# Binder substitutions against a PKD domain-containing protein

The target is a PKD domain-containing protein from *Tetrasphaera jenkinsii*.

Target sequence: MAMITDAFHKTPLAAPQLTMQPPGGKTLVTLPNFFQVSWPDRGVLPGELDTLSAADWFGMNITLKPELNSITYSFGDGSTVGPTLNLGGPYPSGDITKTFDEAGEFQVSADAVYTGWVSIDGSEWIEIPGTVAIAGTPERVSVKTARNSLYLS

Starting minibinder: SLKLELKEDDDFGDAMLKFYAFVLELRKDKKMSKAEKIKEVKKAFKQVKKKFPGEDYEDQTEEYAIGQV

Here is the predicted structure of the unmutated complex.
Amino acid sequence: MAMITDAFHKTPLAAPQLTMQPPGGKTLVTLPNFFQVSWPDRGVLPGELDTLSAADWFGMNITLKPELNSITYSFGDGSTVGPTLNLGGPYPSGDITKTFDEAGEFQVSADAVYTGWVSIDGSEWIEIPGTVAIAGTPERVSVKTARNSLYLS
Amino acid sequence: SLKLELKEDDDFGDAMLKFYAFVLELRKDKKMSKAEKIKEVKKAFKQVKKKFPGEDYEDQTEEYAIGQV
Repeated sequence: MAMITDAFHKTPLAAPQLTMQPPGGKTLVTLPNFFQVSWPDRGVLPGELDTLSAADWFGMNITLKPELNSITYSFGDGSTVGPTLNLGGPYPSGDITKTFDEAGEFQVSADAVYTGWVSIDGSEWIEIPGTVAIAGTPERVSVKTARNSLYLS
Repeated sequence: SLKLELKEDDDFGDAMLKFYAFVLELRKDKKMSKAEKIKEVKKAFKQVKKKFPGEDYEDQTEEYAIGQV
């Protein structure tokens, strides 16, 4: 079990990434922003089976299954949402929203906590003790006050 | 009437920011009906798309903007 716990902690677990609506990395004070977790095309995703090399494990077939335990959203102004299993979404139904009160540059991120399960030579799933925290990639959001390009008639 | 103005040196992010600022100004207008505001949002969004036709506009972008008026 100690060797298996170490192997899980070394697993390249997928780091969550955020997308924002509106797109483009720029928004306005007072505008509600909708966030959604996206998963990169690399790393072991939540629920994805990771089978270790039998040569490294005395001929045993060790399969790891990571499970998403929580996401915590950070908006760069000290505010957070979570821990939660809510992955957000776009307007109108997305639940992970943020309205900034001041202009500035903010680093937004989603941080994952994983638990894991192991199967040895096709055994039933055994829970791996402990959790693994994976920091998400921060995204820069530029928040501005409104500037209008208006024609009055 | 209010109009969206996109300058030659605006990049996509700037244009989208101006678009949302225009939407917020429509929201403040007490004389226009909601239907009239929606029409103006759609017209303004077409201007952005004409200037930046190669950009990836999420399907919900127009719906999001309409929801703010």

Every structure and effect on binding described here comes from computation, not from experiment.

## Y64F

Binder Y64, in helix 3, packs against target Q21, P22, L31, F34 and Y91 and hydrogen-bonds to the backbone of target P32. With Y64F, the binder likely ranks alongside the starting design. Phenylalanine loses the hydrogen bond but keeps the packing, suggesting that the ring matters more than its hydroxyl.

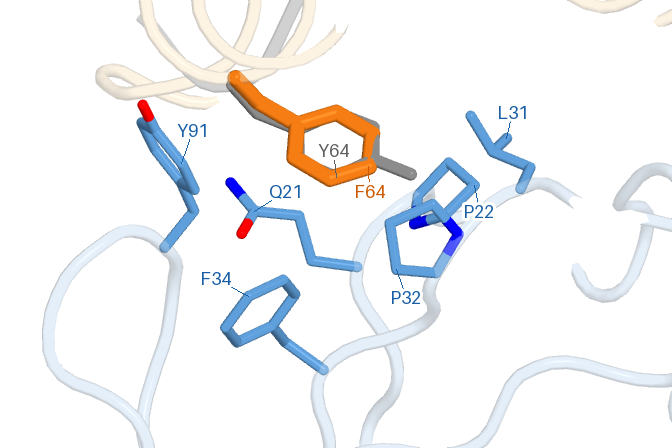
Y64F beside target Q21, P22, L31, P32, F34 and Y91, with the old side chain gray, the new one orange and target residues blue. Throughout, dashed lines are the polar contacts of just the one model drawn; the discussion ignores those that don't recur across predictions.

## S1G

Binder S1, in strand 1, makes a backbone hydrogen bond to target S153. The predicted effect of S1G on binding is neutral. Glycine only grazes S153, so this bond between two chain ends, which are often mobile, probably contributes little.

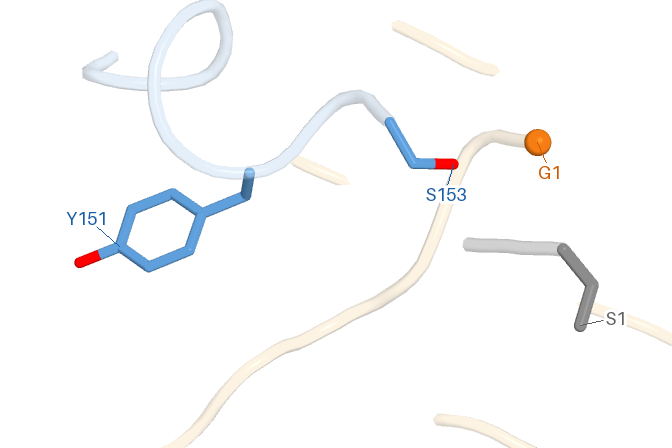
S1G with target Y151 and S153.

## L17I

In helix 1, binder L17 lies against target K26, T27, L28 and K144. The expected consequence of L17I is preserved binding. Isoleucine loses T27 but keeps the others. Either isomer can plausibly cover the target leucine and the hydrocarbon stems of the lysines.

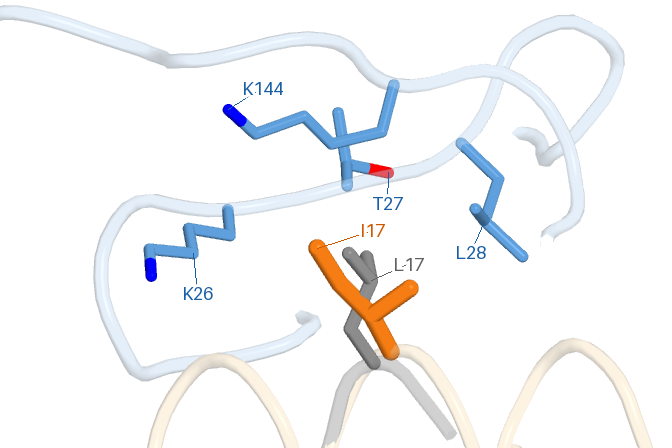
L17I among target K26, T27, L28 and K144.

## K3L

Binder K3, in strand 1, rests on target Y151. With K3L, the binder is predicted to rank level with the best design so far, still the starting one. Leucine makes no lasting target contact, which suggests that the lysine's contact is dispensable.

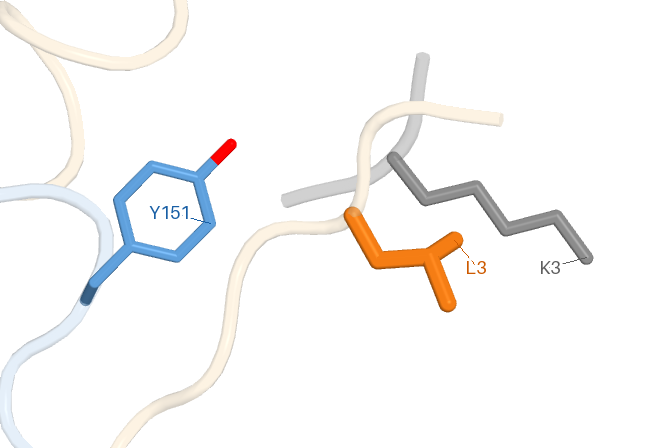
K3L near target Y151.

## E25D

Binder E25, in helix 1, packs against target L150. The modelled effect of E25D on binding is negligible. Aspartate keeps the charge but is a methylene shorter and no longer holds on to the target. The glutamate's reach appears to add little.

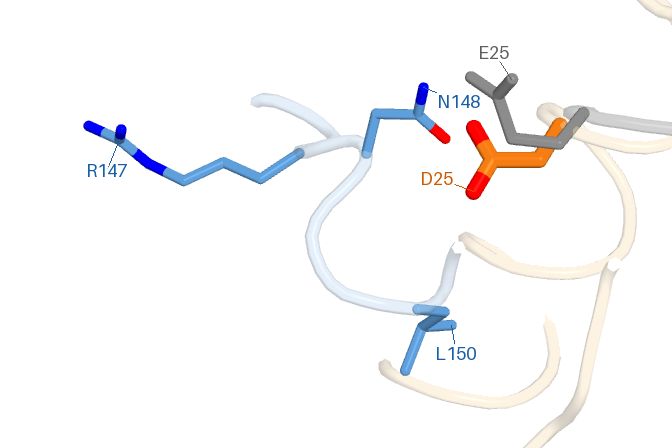
E25D with target R147, N148 and L150.

## A21G

Binder A21, in helix 1, lightly touches target L28 and A146. Under A21G, predicted binding is preserved. Glycine retains only a faint contact with L28, so the methyl group probably buries too little surface to be missed.

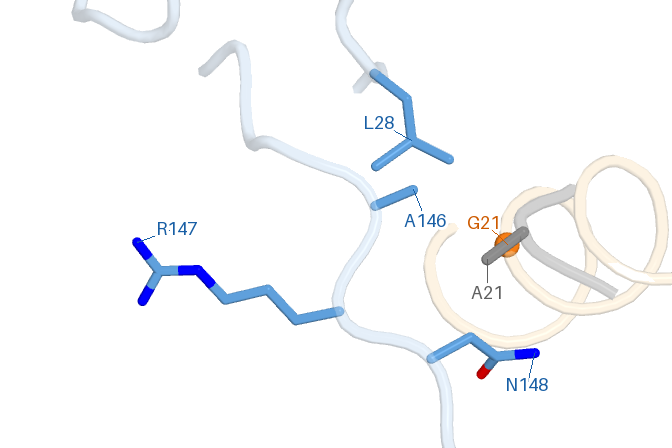
A21G with target L28, A146, R147 and N148.

## K3F

This substitution replaces binder K3, which leans on target Y151, with an aromatic residue. The variant likely ranks beside the best design so far. Although two rings could stack in principle, phenylalanine finds no stable target contact. As with leucine, added hydrophobicity seems to go unused.

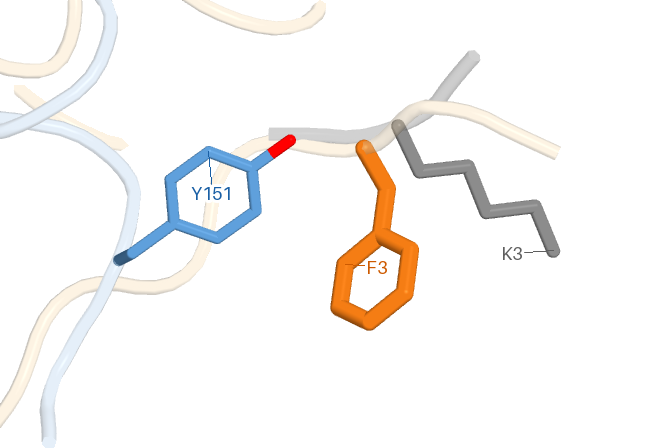
K3F near target Y151.

## E63D

Binder E63, in helix 3, packs on target Y91. E63D has no appreciable computed effect on binding. The shorter aspartate only brushes the ring, implying that close packing by the glutamate is not essential.

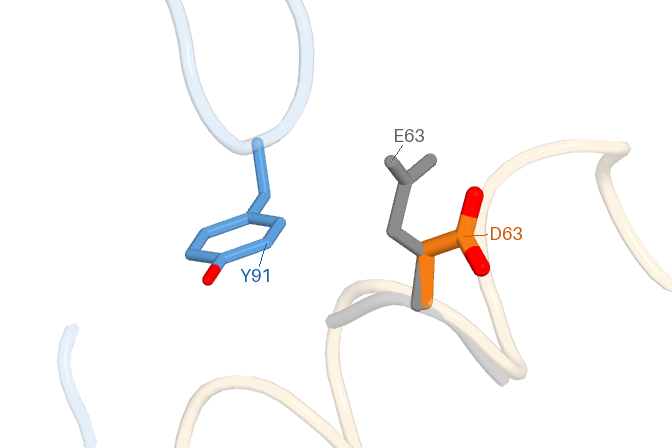
E63D beside target Y91.

## L24I

Binder L24, in helix 1, meets target L28 and L31. The predicted result of L24I is unchanged binding. Isoleucine keeps both contacts, and binder R27 gains a hydrogen bond to target T30 without evident benefit. This nonpolar patch apparently accepts either branching pattern.

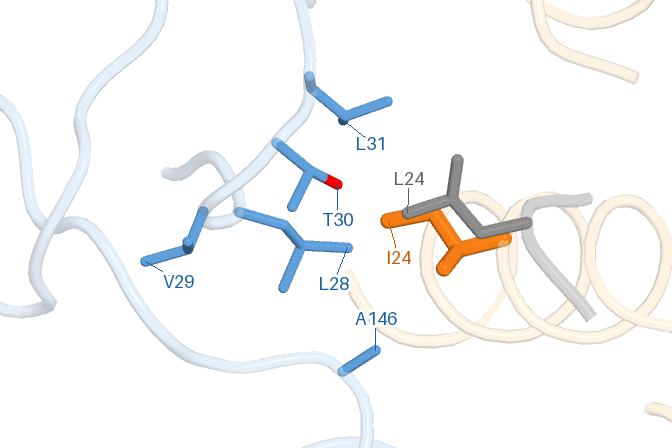
L24I with target L28, V29, T30, L31 and A146.

## Y64W

A larger ring replaces binder Y64, which sits among target Q21, P22, L31, F34 and Y91 and bonds to the P32 backbone. With Y64W, the binder is expected to rank with the best design so far. Tryptophan keeps all these interactions. Elsewhere, binder F12 reaches target G24, binder M16 packs on target P23, and binder Y20 hydrogen-bonds to the P23 backbone. The site seems to accommodate all three aromatics, and the extra contacts bring no predicted gain.

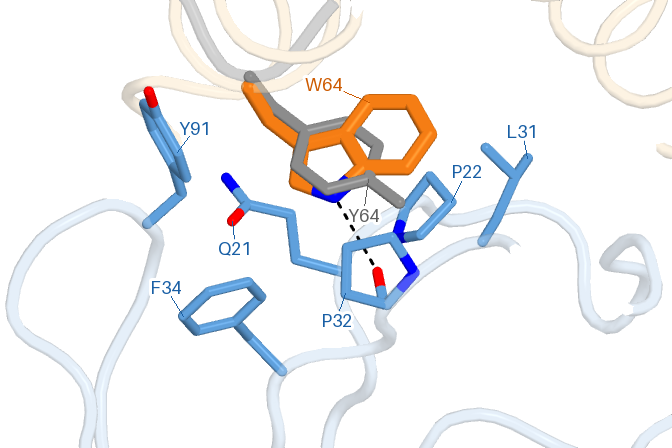
Y64W among target Q21, P22, L31, P32, F34 and Y91.

## L2I and E25R

Binder L2, in strand 1, and E25, in helix 1, both touch target L150. Together, L2I and E25R have a neutral modelled effect on binding. Neither new residue keeps a persistent target contact. Their separate effects are unknown, but tolerance of the pair, including a charge reversal, suggests a forgiving region.

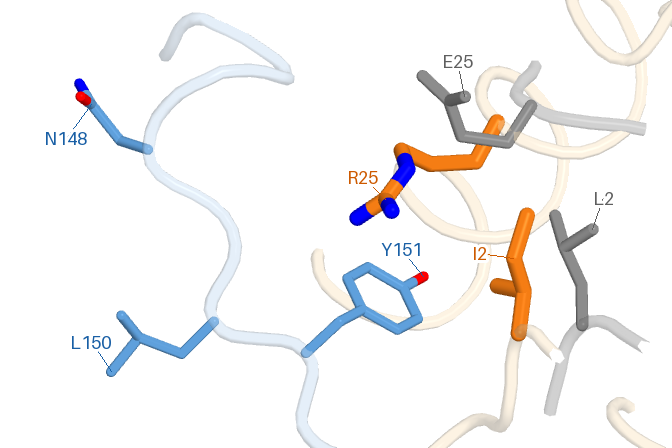
L2I and E25R with target N148, L150 and Y151.

## E5K

Binder E5, in a loop, packs against target Y151. The expected consequence of E5K is that binding holds steady. Lysine merely skims target Y151 and S153. With either charge accepted, a specific electrostatic role is unlikely.

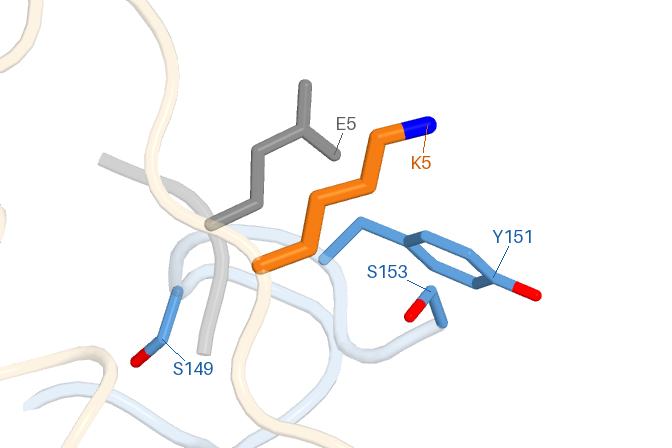
E5K with target S149, Y151 and S153.

## F22Q

Binder F22, in helix 1, lies on target L150. With F22Q, the binder likely ranks about the same as the best design so far. The polar glutamine makes no consistent target contact, further evidence that covering L150 from any one position counts for little.

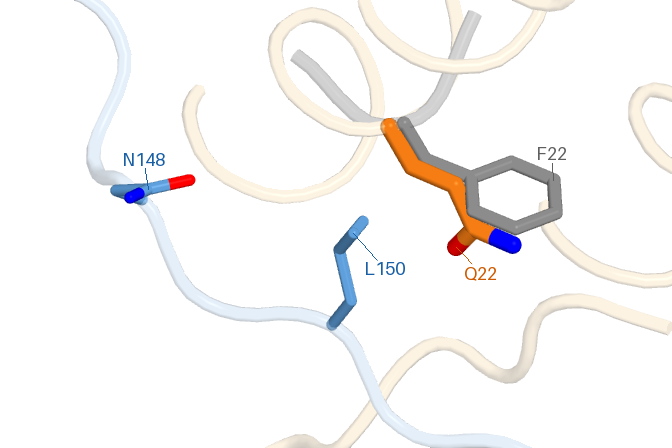
F22Q with target N148 and L150.

## Q60N

Binder Q60, in helix 3, packs against target P90. The predicted effect of Q60N on binding is strongly favorable, and this variant becomes the best design so far. Asparagine hydrogen-bonds to target Q21 and the backbone of target Y91. Binder R27 also bonds to target T30, and binder E58 packs on target P23.

Removing one methylene probably places the amide where its partners can meet it at a suitable distance and angle. The R27 bond is a less likely explanation, since it also appears with L24I, where predicted binding does not improve.

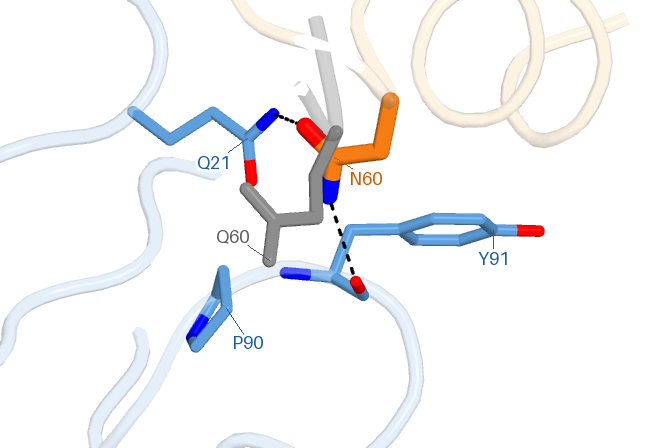
Q60N with target Q21, P90 and Y91.

## K3L and Y64V

In the design carrying Q60N, binder K3 touches target Y151, while binder Y64 packs among target Q21, P22, L31, F34 and Y91 and bonds to the P32 backbone. With K3L and Y64V, predicted binding is greatly weakened, and neither is kept. No reliable bound arrangement emerges, so contacts cannot be assigned. K3L alone is tolerated in the starting design, which makes the loss of the ring the likelier cause: valine may be too small for the site. Y64V is not tested alone, however.

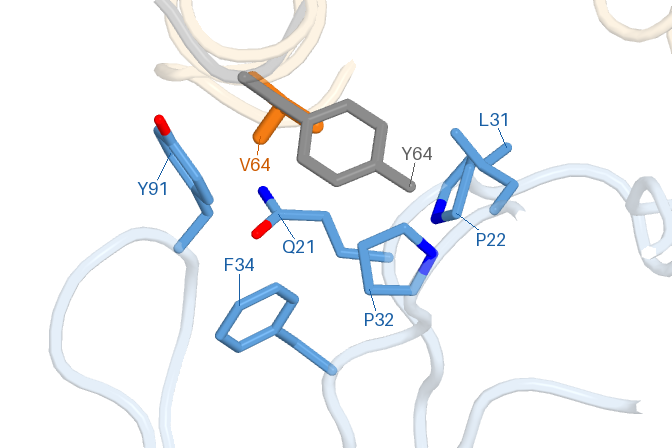
Y64V with target Q21, P22, L31, P32, F34 and Y91.

## N60W

Binder N60 hydrogen-bonds to target Q21 and the Y91 backbone. With N60W, the binder likely ranks below the best design so far, so asparagine stays. Tryptophan packs on target Q21 and P23 but makes neither bond. Binder A21 gains contact with target L150, while binder K3 loses target Y151 and binder E58 loses target P23. Bulk appears to be a poor replacement for a well-placed amide.

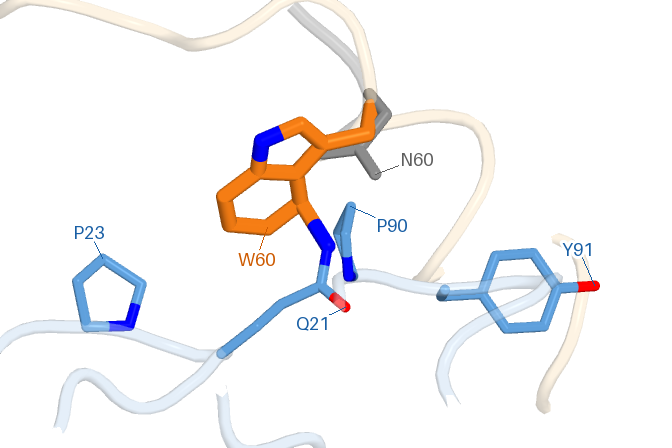
N60W with target Q21, P23, P90 and Y91.

## E63P and Q68V

In helix 3, binder E63 now only grazes target Y91, and binder Q68 packs on target L31 and P32. The computed effect of E63P with Q68V is favorable, and both join Q60N in the best design so far. Proline still touches Y91 lightly, valine keeps both of the glutamine's partners, and binder E58 leaves target P23. Nonpolar side chains may suit these surfaces because they cost less to strip of water, and proline may alter the local backbone. Neither substitution can be credited individually.

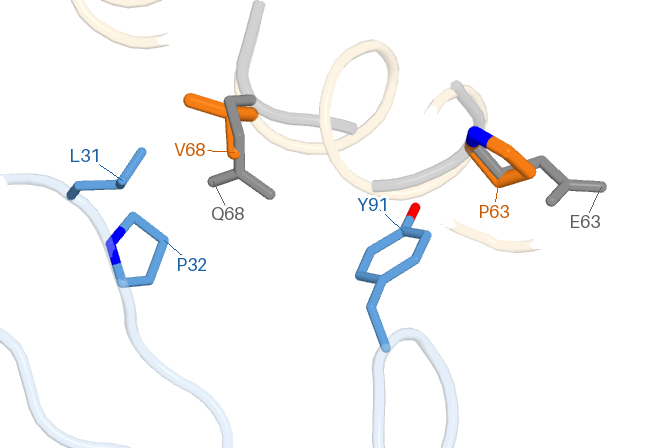
E63P and Q68V with target L31, P32 and Y91.

## K18I

Binder K18, in helix 1, packs against target S149. The predicted consequence of K18I is strengthened binding, and it is carried forward. Isoleucine makes only marginal contact with S149, so the contacts do not explain the gain. Removing a charge from the edge of the interface is one possibility.

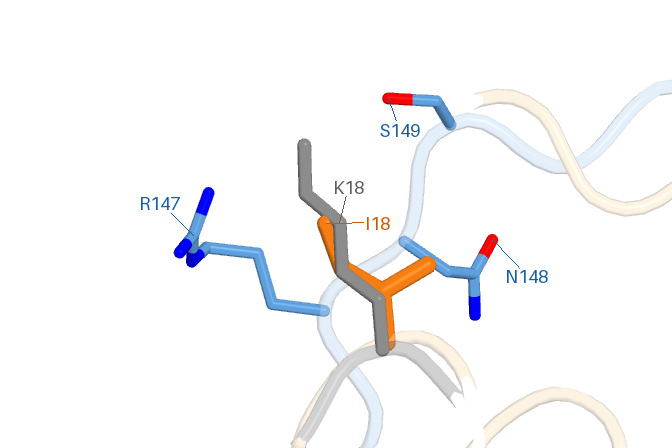
K18I with target R147, N148 and S149.

## K3I

Binder K3 now only brushes target L150 and Y151. With K3I, the binder likely ranks alongside the best design so far, and lysine is retained. Isoleucine grazes target L152 and S153, and binder D14 gains a salt bridge to target K26. Like leucine and phenylalanine, it seems to find no useful nonpolar site.

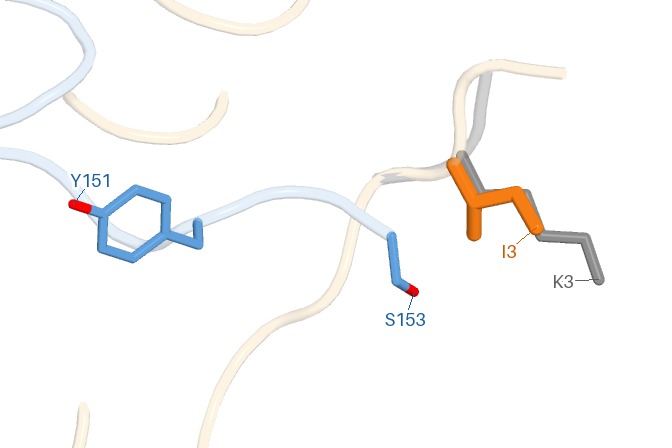
K3I with target Y151 and S153.

## The final design

The best design overall carries K18I, Q60N, E63P and Q68V. It is predicted to bind far better than the start, with a confidently modelled interface.

Final sequence: SLKLELKEDDDFGDAMLIFYAFVLELRKDKKMSKAEKIKEVKKAFKQVKKKFPGEDYEDNTEPYAIGVV

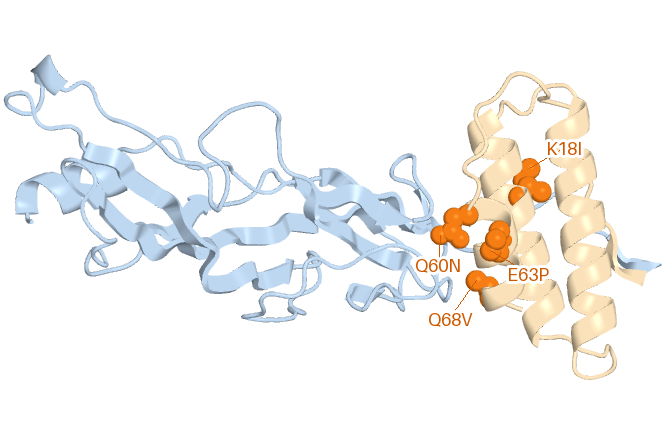
The final complex, with the target pale blue, the binder pale orange and the side chains that differ from the start as orange spheres.

## What the target wants from a binder

The predictions favor a helix 3 that pairs aromatic packing with a precisely placed polar group. Binder position 64 takes tyrosine, phenylalanine or tryptophan against target Q21, P22, L31, F34 and Y91. Position 60 favors asparagine, whose hydrogen bond to the target Y91 backbone persists in the final model, although the one to Q21 does not. Proline at 63 and valine at 68 are favored as a pair, and in that model they pack on target Y91 and on L31 and P32, respectively.

Helix 1 supplies further nonpolar contact. Leucine or isoleucine serves at binder positions 17 and 24, around target L28, and isoleucine is preferred to lysine at 18. Binder Y20 covers target P22 and L31 and binder R27 hydrogen-bonds to target T30, though neither position is varied.

The predictions argue against glutamine or tryptophan at binder position 60 and, less certainly, against a small side chain at 64. They show no gain from the substitutions tried at binder positions 1, 2, 3, 5, 22 and 25, which face the end of the target chain from L150 to S153.